Substitutions in a minibinder against an anti-sigma factor antagonist

The target is an anti-sigma factor antagonist from Desulfatirhabdium butyrativorans. The site is a largely hydrophobic surface formed by helices and their adjoining loops, with serines and basic side chains among the nonpolar ones.

Target sequence: MDILTETAAERTIGRLKGRMDTLTTKTFDQWFANQMEQSRTRLILDMSELVYISSSGLRSLLAAAKQIKAAGGTLVLCGLTGVVRQVFQLSGFFTIFQVVDDLDKALQATG

Starting binder, 73 residues: SRAEKREVIRRFGEFSFRLADAIMEAGGNLSEERRRELQAEIERQEAELAKLAGRPVTFRDLLKEFGKYVLNN

In silico complex, binder last:
Amino acid sequence: MDILTETAAERTIGRLKGRMDTLTTKTFDQWFANQMEQSRTRLILDMSELVYISSSGLRSLLAAAKQIKAAGGTLVLCGLTGVVRQVFQLSGFFTIFQVVDDLDKALQATG
Amino acid sequence: SRAEKREVIRRFGEFSFRLADAIMEAGGNLSEERRRELQAEIERQEAELAKLAGRPVTFRDLLKEFGKYVLNN
């Protein structure tokens, strides 16, 4: 799992690539902890290149959302596609997270 | 009671996580039959949780409550 970090006008964008499963979710957890250490609490996760997410990955996203809320920040997900999108749709996680279509929409939602 | 409501909400969240894994494992080969099977399982879980809760509930309503519980605690 790879995460490319970008900053745009007080927002931090994490571009998730590959798989978010039991073995690789630690990469996201470490990346997120690093953002929180830098007080980067307005986050956008671009998931357009994420091809796999397990329940471990979903739990880590929830933990991140909780920490962002406690810090008074925002967390927006975007770019869900393929089977990952089906997971969110069929398991109901669209009702928990703020999800928009793509990065442009996420920048508007956080801007 | 609040404790019973929290347990229903917690159990619902746990089922949703298991459902996510099942959908992901079926990925790439999700047939119409498999999609119907997953939907039927959702309906069975809604019925089971409704019995535990003592009232009609939907998966999405309880998942919203689960999200609020997790995000606020």

Helix 1 of the binder lies against target residues from Y52 to L62 and from V83 to F93. Helix 3 and the C terminus meet target A65, K66 and the stretch from S91 to I96. Nothing here is assayed, and all structures and effects on binding are a model's predictions. Each step modifies the running best, which is initially the starting design, and its substitutions are kept only if the variant scores above it.

Step 1 combines S16M, F17L and M24I in helix 1 and scores below the starting design. M16 still touches target F93 but cannot make the serine's hydrogen bond to the backbone of target S91. L17 no longer reaches target L62 and F93, I24 loses target I53, and several helix 3 contacts also lapse. Thinner hydrophobic packing is a plausible cause, though no single substitution can be blamed.

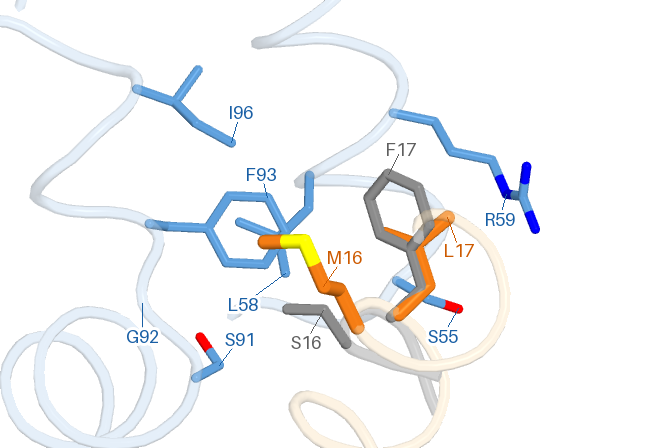
F17L and S16M near target S55, L58, R59, S91 and F93, with old side chains in gray, new ones in orange and target residues in blue. Only one of the repeated predictions is pictured each time, with dashes for its possible hydrogen bonds; the text follows the consensus of the predictions, so the two can differ.

In step 2, E14V, S16Y and L71F send computed binding far down. Valine removes the salt bridge from binder position 14 to target R59. Y16 spreads over target S91, F93 and I96 and hydrogen-bonds to the backbone there, while F71 in helix 3 adds target K69 and I96. The lost charge pair or the bulk of the tyrosine may outweigh these added contacts.

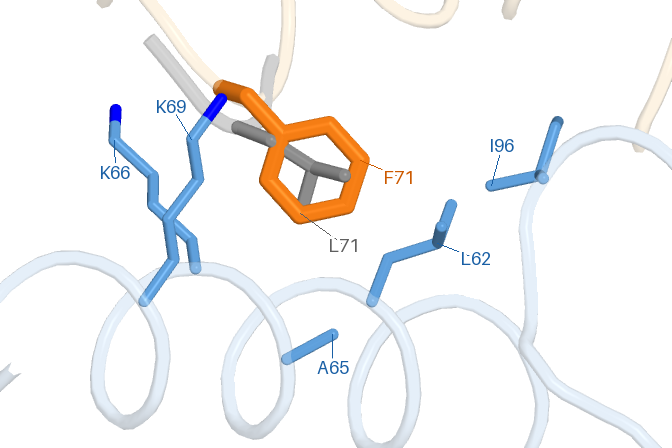
L71F beside target L62, A65, K66, K69 and I96.

Step 3, with A20L, L30E and N73K, scores far below the running best, and the variant cannot be placed reliably on the target. Beforehand, A20 in helix 1 grazes target L58, V87 and S91, loop residue L30 has no lasting contact, and N73 hydrogen-bonds through its backbone to target K66. Leucine may overfill the space at position 20, but that effect is not isolated.

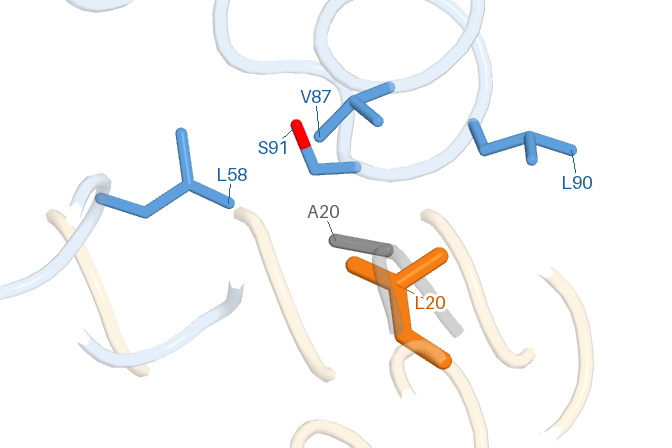
A20L among target L58, V87, L90 and S91.

Step 4 introduces D21T, L30T and R60Q, and computed binding goes down sharply. D21 in helix 1 hydrogen-bonds to both the backbone and the side chain of target S55, whereas threonine only brushes it. Q60 in helix 3 retains little of the arginine's contact with target T95, and T30 just reaches target Q86. The missing hydrogen bonds are the likeliest cost.

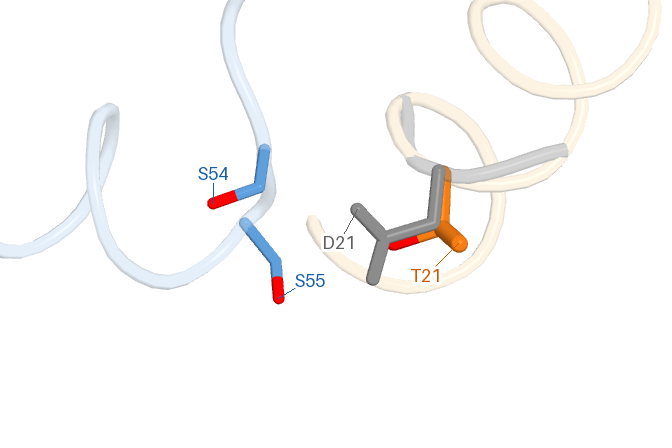
D21T next to target S54 and S55.

Step 5, E46Q, scores about level with the running best. Neither the acid nor the amide at this helix 2 position holds a contact with the target. Binder L63 and K64 lose their contacts with target I96 and T95, respectively, at no evident cost.

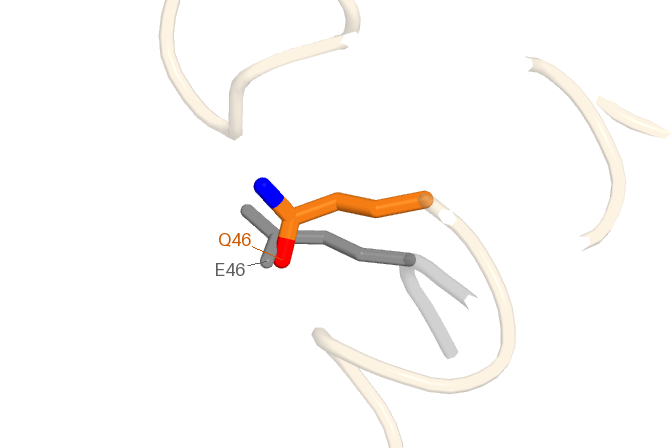
E46Q, with the old binder laid onto the new pose and no target residue near enough to draw.

With I23L, L63A and L71F in step 6, computed binding goes up. L23 in helix 1 covers target V87 and L90, as isoleucine does. In helix 3, the smaller A63 stays against target G92 and trades target I96 for T95, while F71 extends beyond target A65 and K66 to K69 and I96. Binder F59 also gains target L90 and G92, and binder V70 forms a backbone hydrogen bond to target K66. Helix 3 may be seating more closely, although credit cannot be divided, and L71F also appears in the poorly scoring step 2. All three substitutions are carried forward.

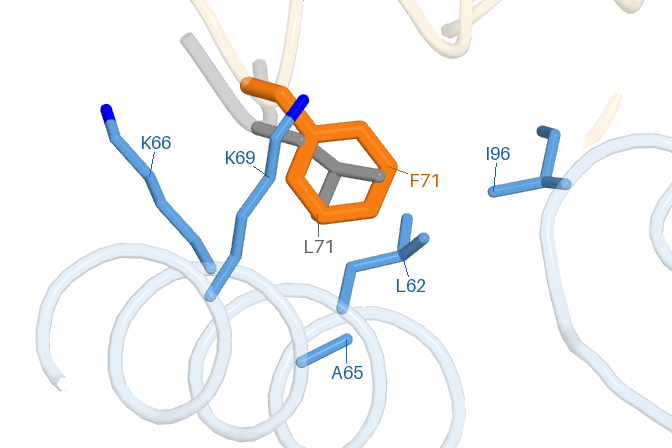
L71F with target L62, A65, K66, K69 and I96 around it.

Step 7 makes D21L alone and scores far below the new running best. Leucine has no side-chain group that can hydrogen-bond to target S55, and no dependable bound arrangement emerges. Together with step 4, this suggests that the aspartate's carboxylate anchors helix 1 in a way that neither a hydrocarbon nor a small hydroxyl side chain reproduces.

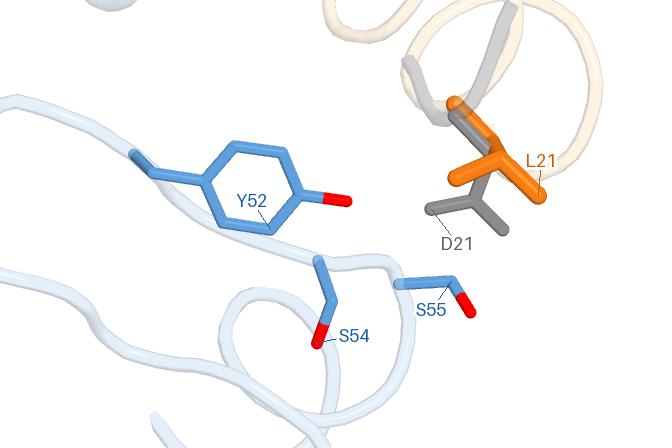
D21L near target Y52, S54 and S55.

In step 8, S16L brings computed binding up. Leucine gives up the hydrogen bond to the backbone of target S91 and keeps the contact with target F93. Elsewhere, binder M24 regains its starting contact with target I53, and binder F59 loses target L90. A nonpolar side chain against the aromatic ring seems to be worth more here than the serine's hydrogen bond. S16L joins the running best.

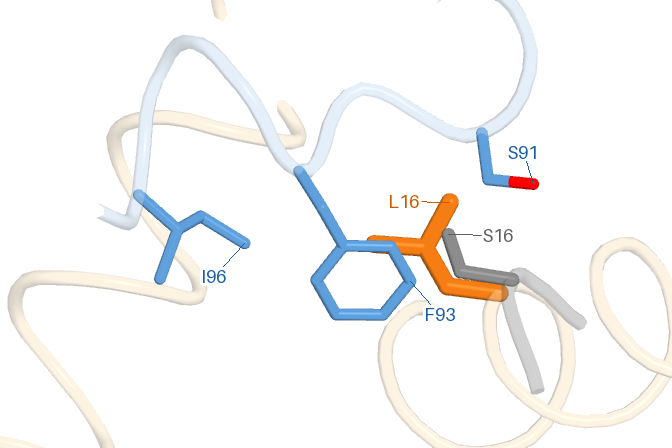
S16L beside target S91, F93 and I96.

Step 9, L49Y, scores above the running best and is kept. Neither leucine nor tyrosine at this helix 2 position touches the target consistently, so the contacts do not explain the gain. An effect on the binder's own fold is possible.

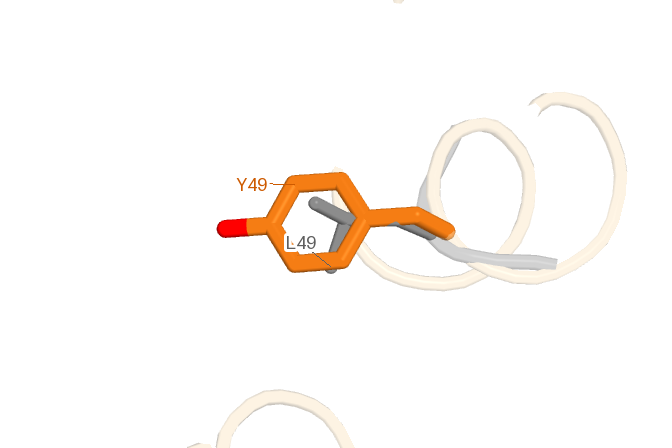
L49Y, with no target residue close enough to be shown.

Step 10 combines F17E, L19N and N72Y, and computed binding goes far down. E17 forms a salt bridge with target R59 but abandons target L58, L62 and F93, the hydrophobic patch covered by the phenylalanine. N19 only skims target L90 and S91, and binder position 72 remains marginal to target K69. The new charge pair appears to be poor compensation for the nonpolar packing lost along helix 1.

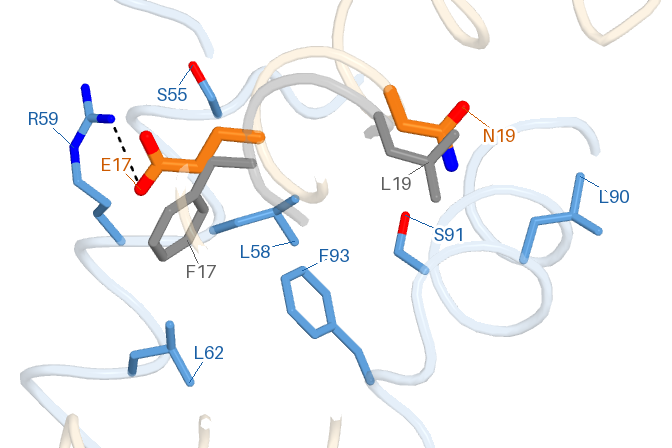
F17E and L19N with target S55, L58, R59, L62, L90, S91 and F93.

Step 11 makes L19N by itself and scores below the running best. The leucine rests against target S91, whereas the asparagine hydrogen-bonds to it, and binder R60 loses target T95. As at position 16, nonpolar cover seems to suit this area better than a hydrogen bond. The drop is smaller than in step 10, which suggests that the other substitutions there, most plausibly F17E, add a cost of their own.

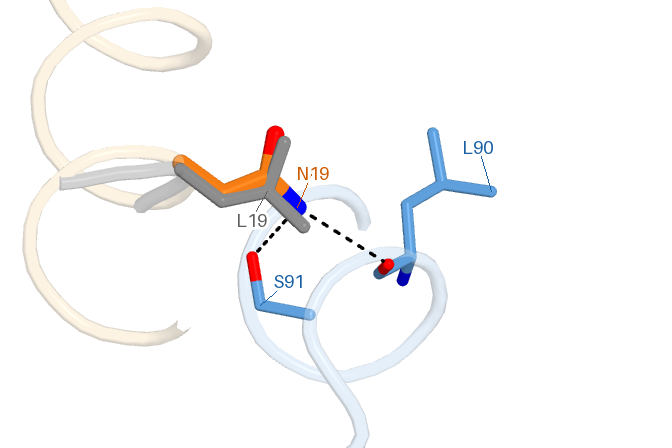
L19N next to target L90 and S91.

With E14D in step 12, computed binding is essentially unchanged, and E14 stays. The shorter aspartate keeps the negative charge but loses the salt bridge, making only slight contact with target R59. That bridge therefore seems to contribute little, and its loss alone is unlikely to explain step 2.

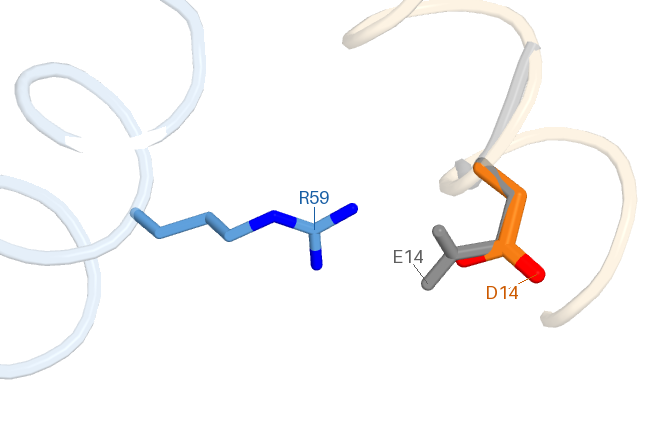
E14D and target R59.

Step 13, K64E, scores on a par with the running best and is not kept. Both side chains at this helix 3 position merely graze target T95, which may be why a charge reversal is tolerated.

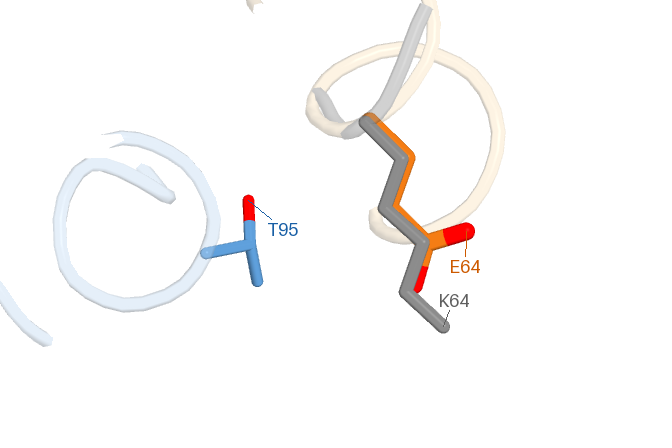
K64E beside target T95.

In step 14, the variant with M24R, E25T and A63E scores far below the running best, and its placement on the target is uncertain. In the running best, M24 lies among target Y52, I53, V83 and V87, A63 sits against target G92, and E25 lightly touches target Y52. Burying a charge at position 24 or 63 is probably costly, but the two effects cannot be separated.

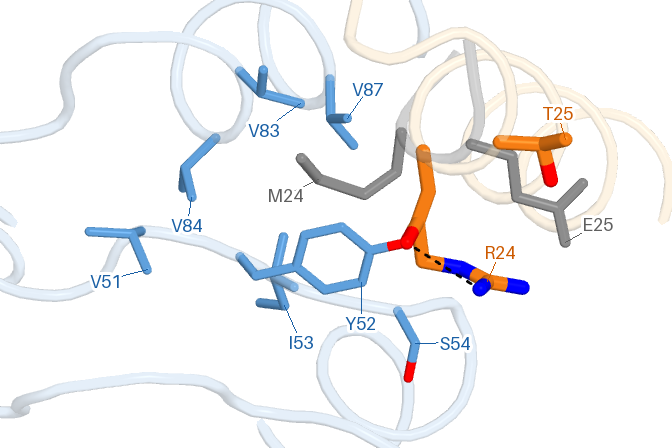
M24R and E25T near target Y52, I53, V83 and V87.

Step 15 introduces L16F, G67F and F71Y, and computed binding goes down steeply. F16 adds target S91, and F67 in helix 3 contacts target L62, F93 and I96, where glycine only just meets I96. Y71 keeps target K66 and touches I96 but loses A65 and K69. Meanwhile, binder F17, L19 and M24 lose target F93, S91 and I53, respectively. The added rings may crowd the area around target F93 and displace helix 1, a reading that would also fit S16Y in step 2.

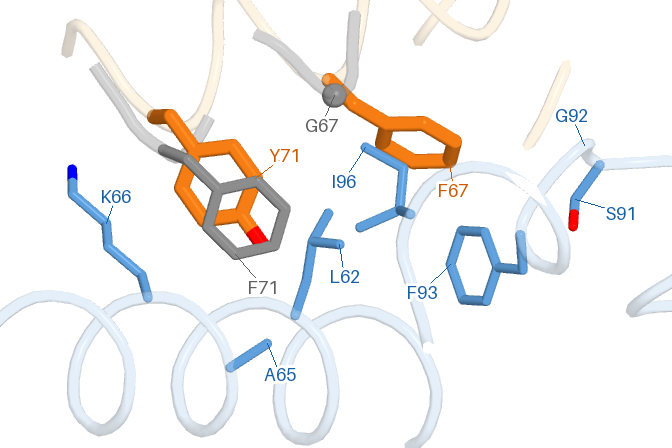
F71Y and G67F with target L62, A65, K66, F93 and I96.

Step 16, F71M, leaves computed binding about where it is, and F71 remains. Methionine lies against the same target residues, A65, K66 and K69. A large nonpolar side chain, aromatic or not, seems sufficient to cover the alanine and the hydrocarbon portions of the lysines.

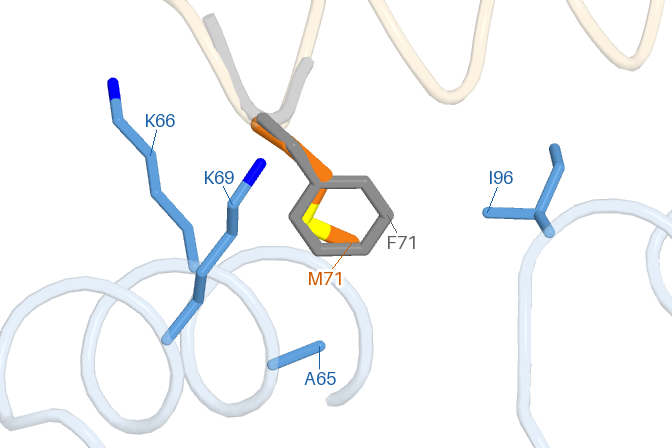
F71M beside target A65, K66, K69 and I96.

Step 17, with F17N, A20V and R60G, scores far below the running best and yields no trustworthy model of the complex. Asparagine removes the ring that covers target L58, L62 and F93, valine adds bulk close to target V87 and S91, and glycine removes the side chain that meets target T95 and may destabilize helix 3. Any of these could contribute.

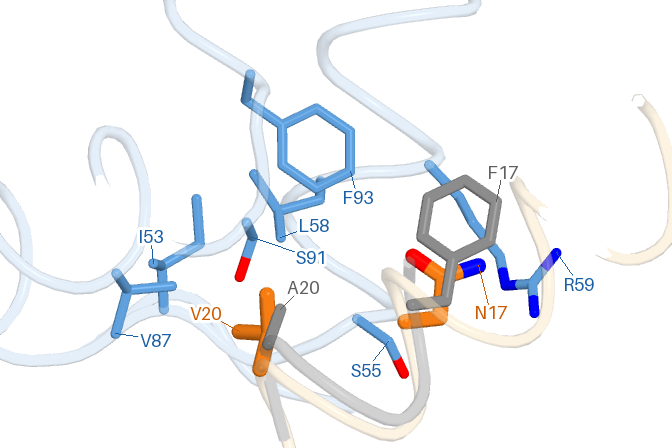
F17N and A20V, with the variant laid onto the earlier design's pose, near target S55, L58, R59, V87, S91 and F93.

In step 18, F17Y scores about the same as the running best and is not adopted. Tyrosine preserves the contacts with target S55, L58, R59, L62 and F93. Leucine, glutamate and asparagine at this position all occur in lower-scoring combinations, so the aromatic ring is probably the useful feature, with room for an added hydroxyl.

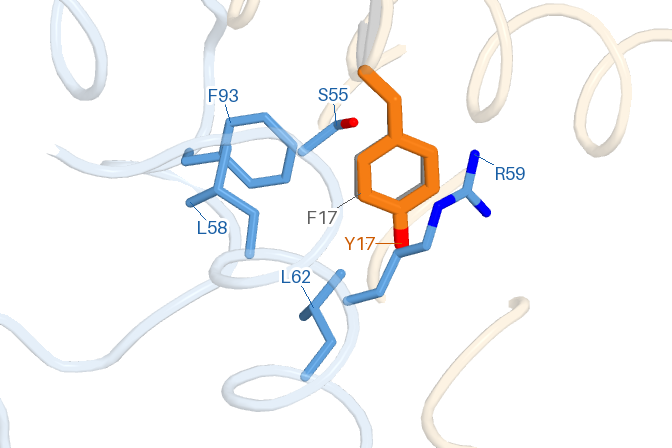
F17Y among target S55, L58, R59, L62 and F93.

Step 19 makes F66L in helix 3, and computed binding goes far down. The phenylalanine spans target L62 and I96, but leucine reaches only I96. Binder M24, F59 and R60 also lose target I53, G92 and T95, respectively, although binder L16 gains target S91 and binder F71 gains target I96. The ring appears both to fill a hydrophobic space and to help position the two binding helices.

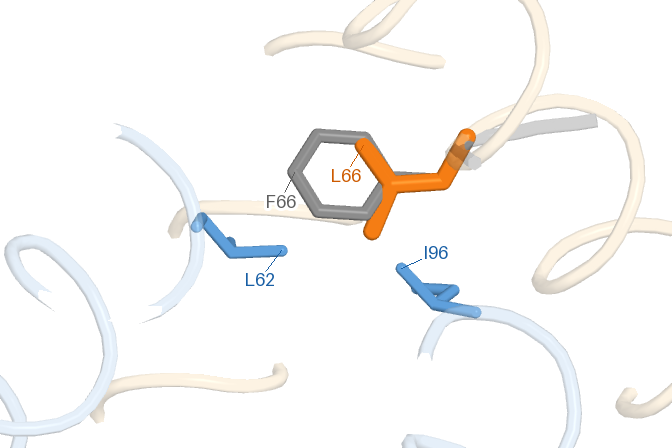
F66L next to target L62 and I96.

The overall best is the design from step 9, which carries S16L, I23L, L49Y, L63A and L71F. It scores far above the starting design, and its interface is predicted with confidence.

Final sequence: SRAEKREVIRRFGEFLFRLADALMEAGGNLSEERRRELQAEIERQEAEYAKLAGRPVTFRDLAKEFGKYVFNN

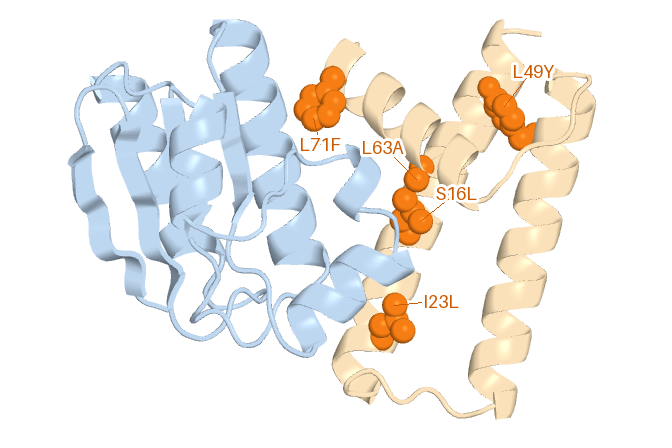
The whole final complex, with the target in pale blue, the binder in pale orange and side chains that differ from the start as orange spheres.

The predictions favor a mostly hydrophobic binding face with a specific polar anchor, the aspartate at binder position 21 that hydrogen-bonds to target S55. They favor aromatic rings at position 17, over target L58, L62 and F93, and at position 66, across target L62 and I96. Leucines at positions 16 and 19 do better than the small polar residues that hydrogen-bond to target S91, and either phenylalanine or methionine serves at position 71. Support for leucine at 23, methionine at 24 and small residues at 20, 63 and 67 comes only from combined substitutions, while tyrosine at 49 is favored for reasons the contacts do not show. The salt bridge at position 14 and the sign of the charge at 64 appear to matter little. The clearest things to avoid are replacing the anchoring aspartate, shrinking binder F66 and making position 19 polar. More tentatively, the predictions argue against charges in the hydrophobic contacts and against extra rings crowded around target F93.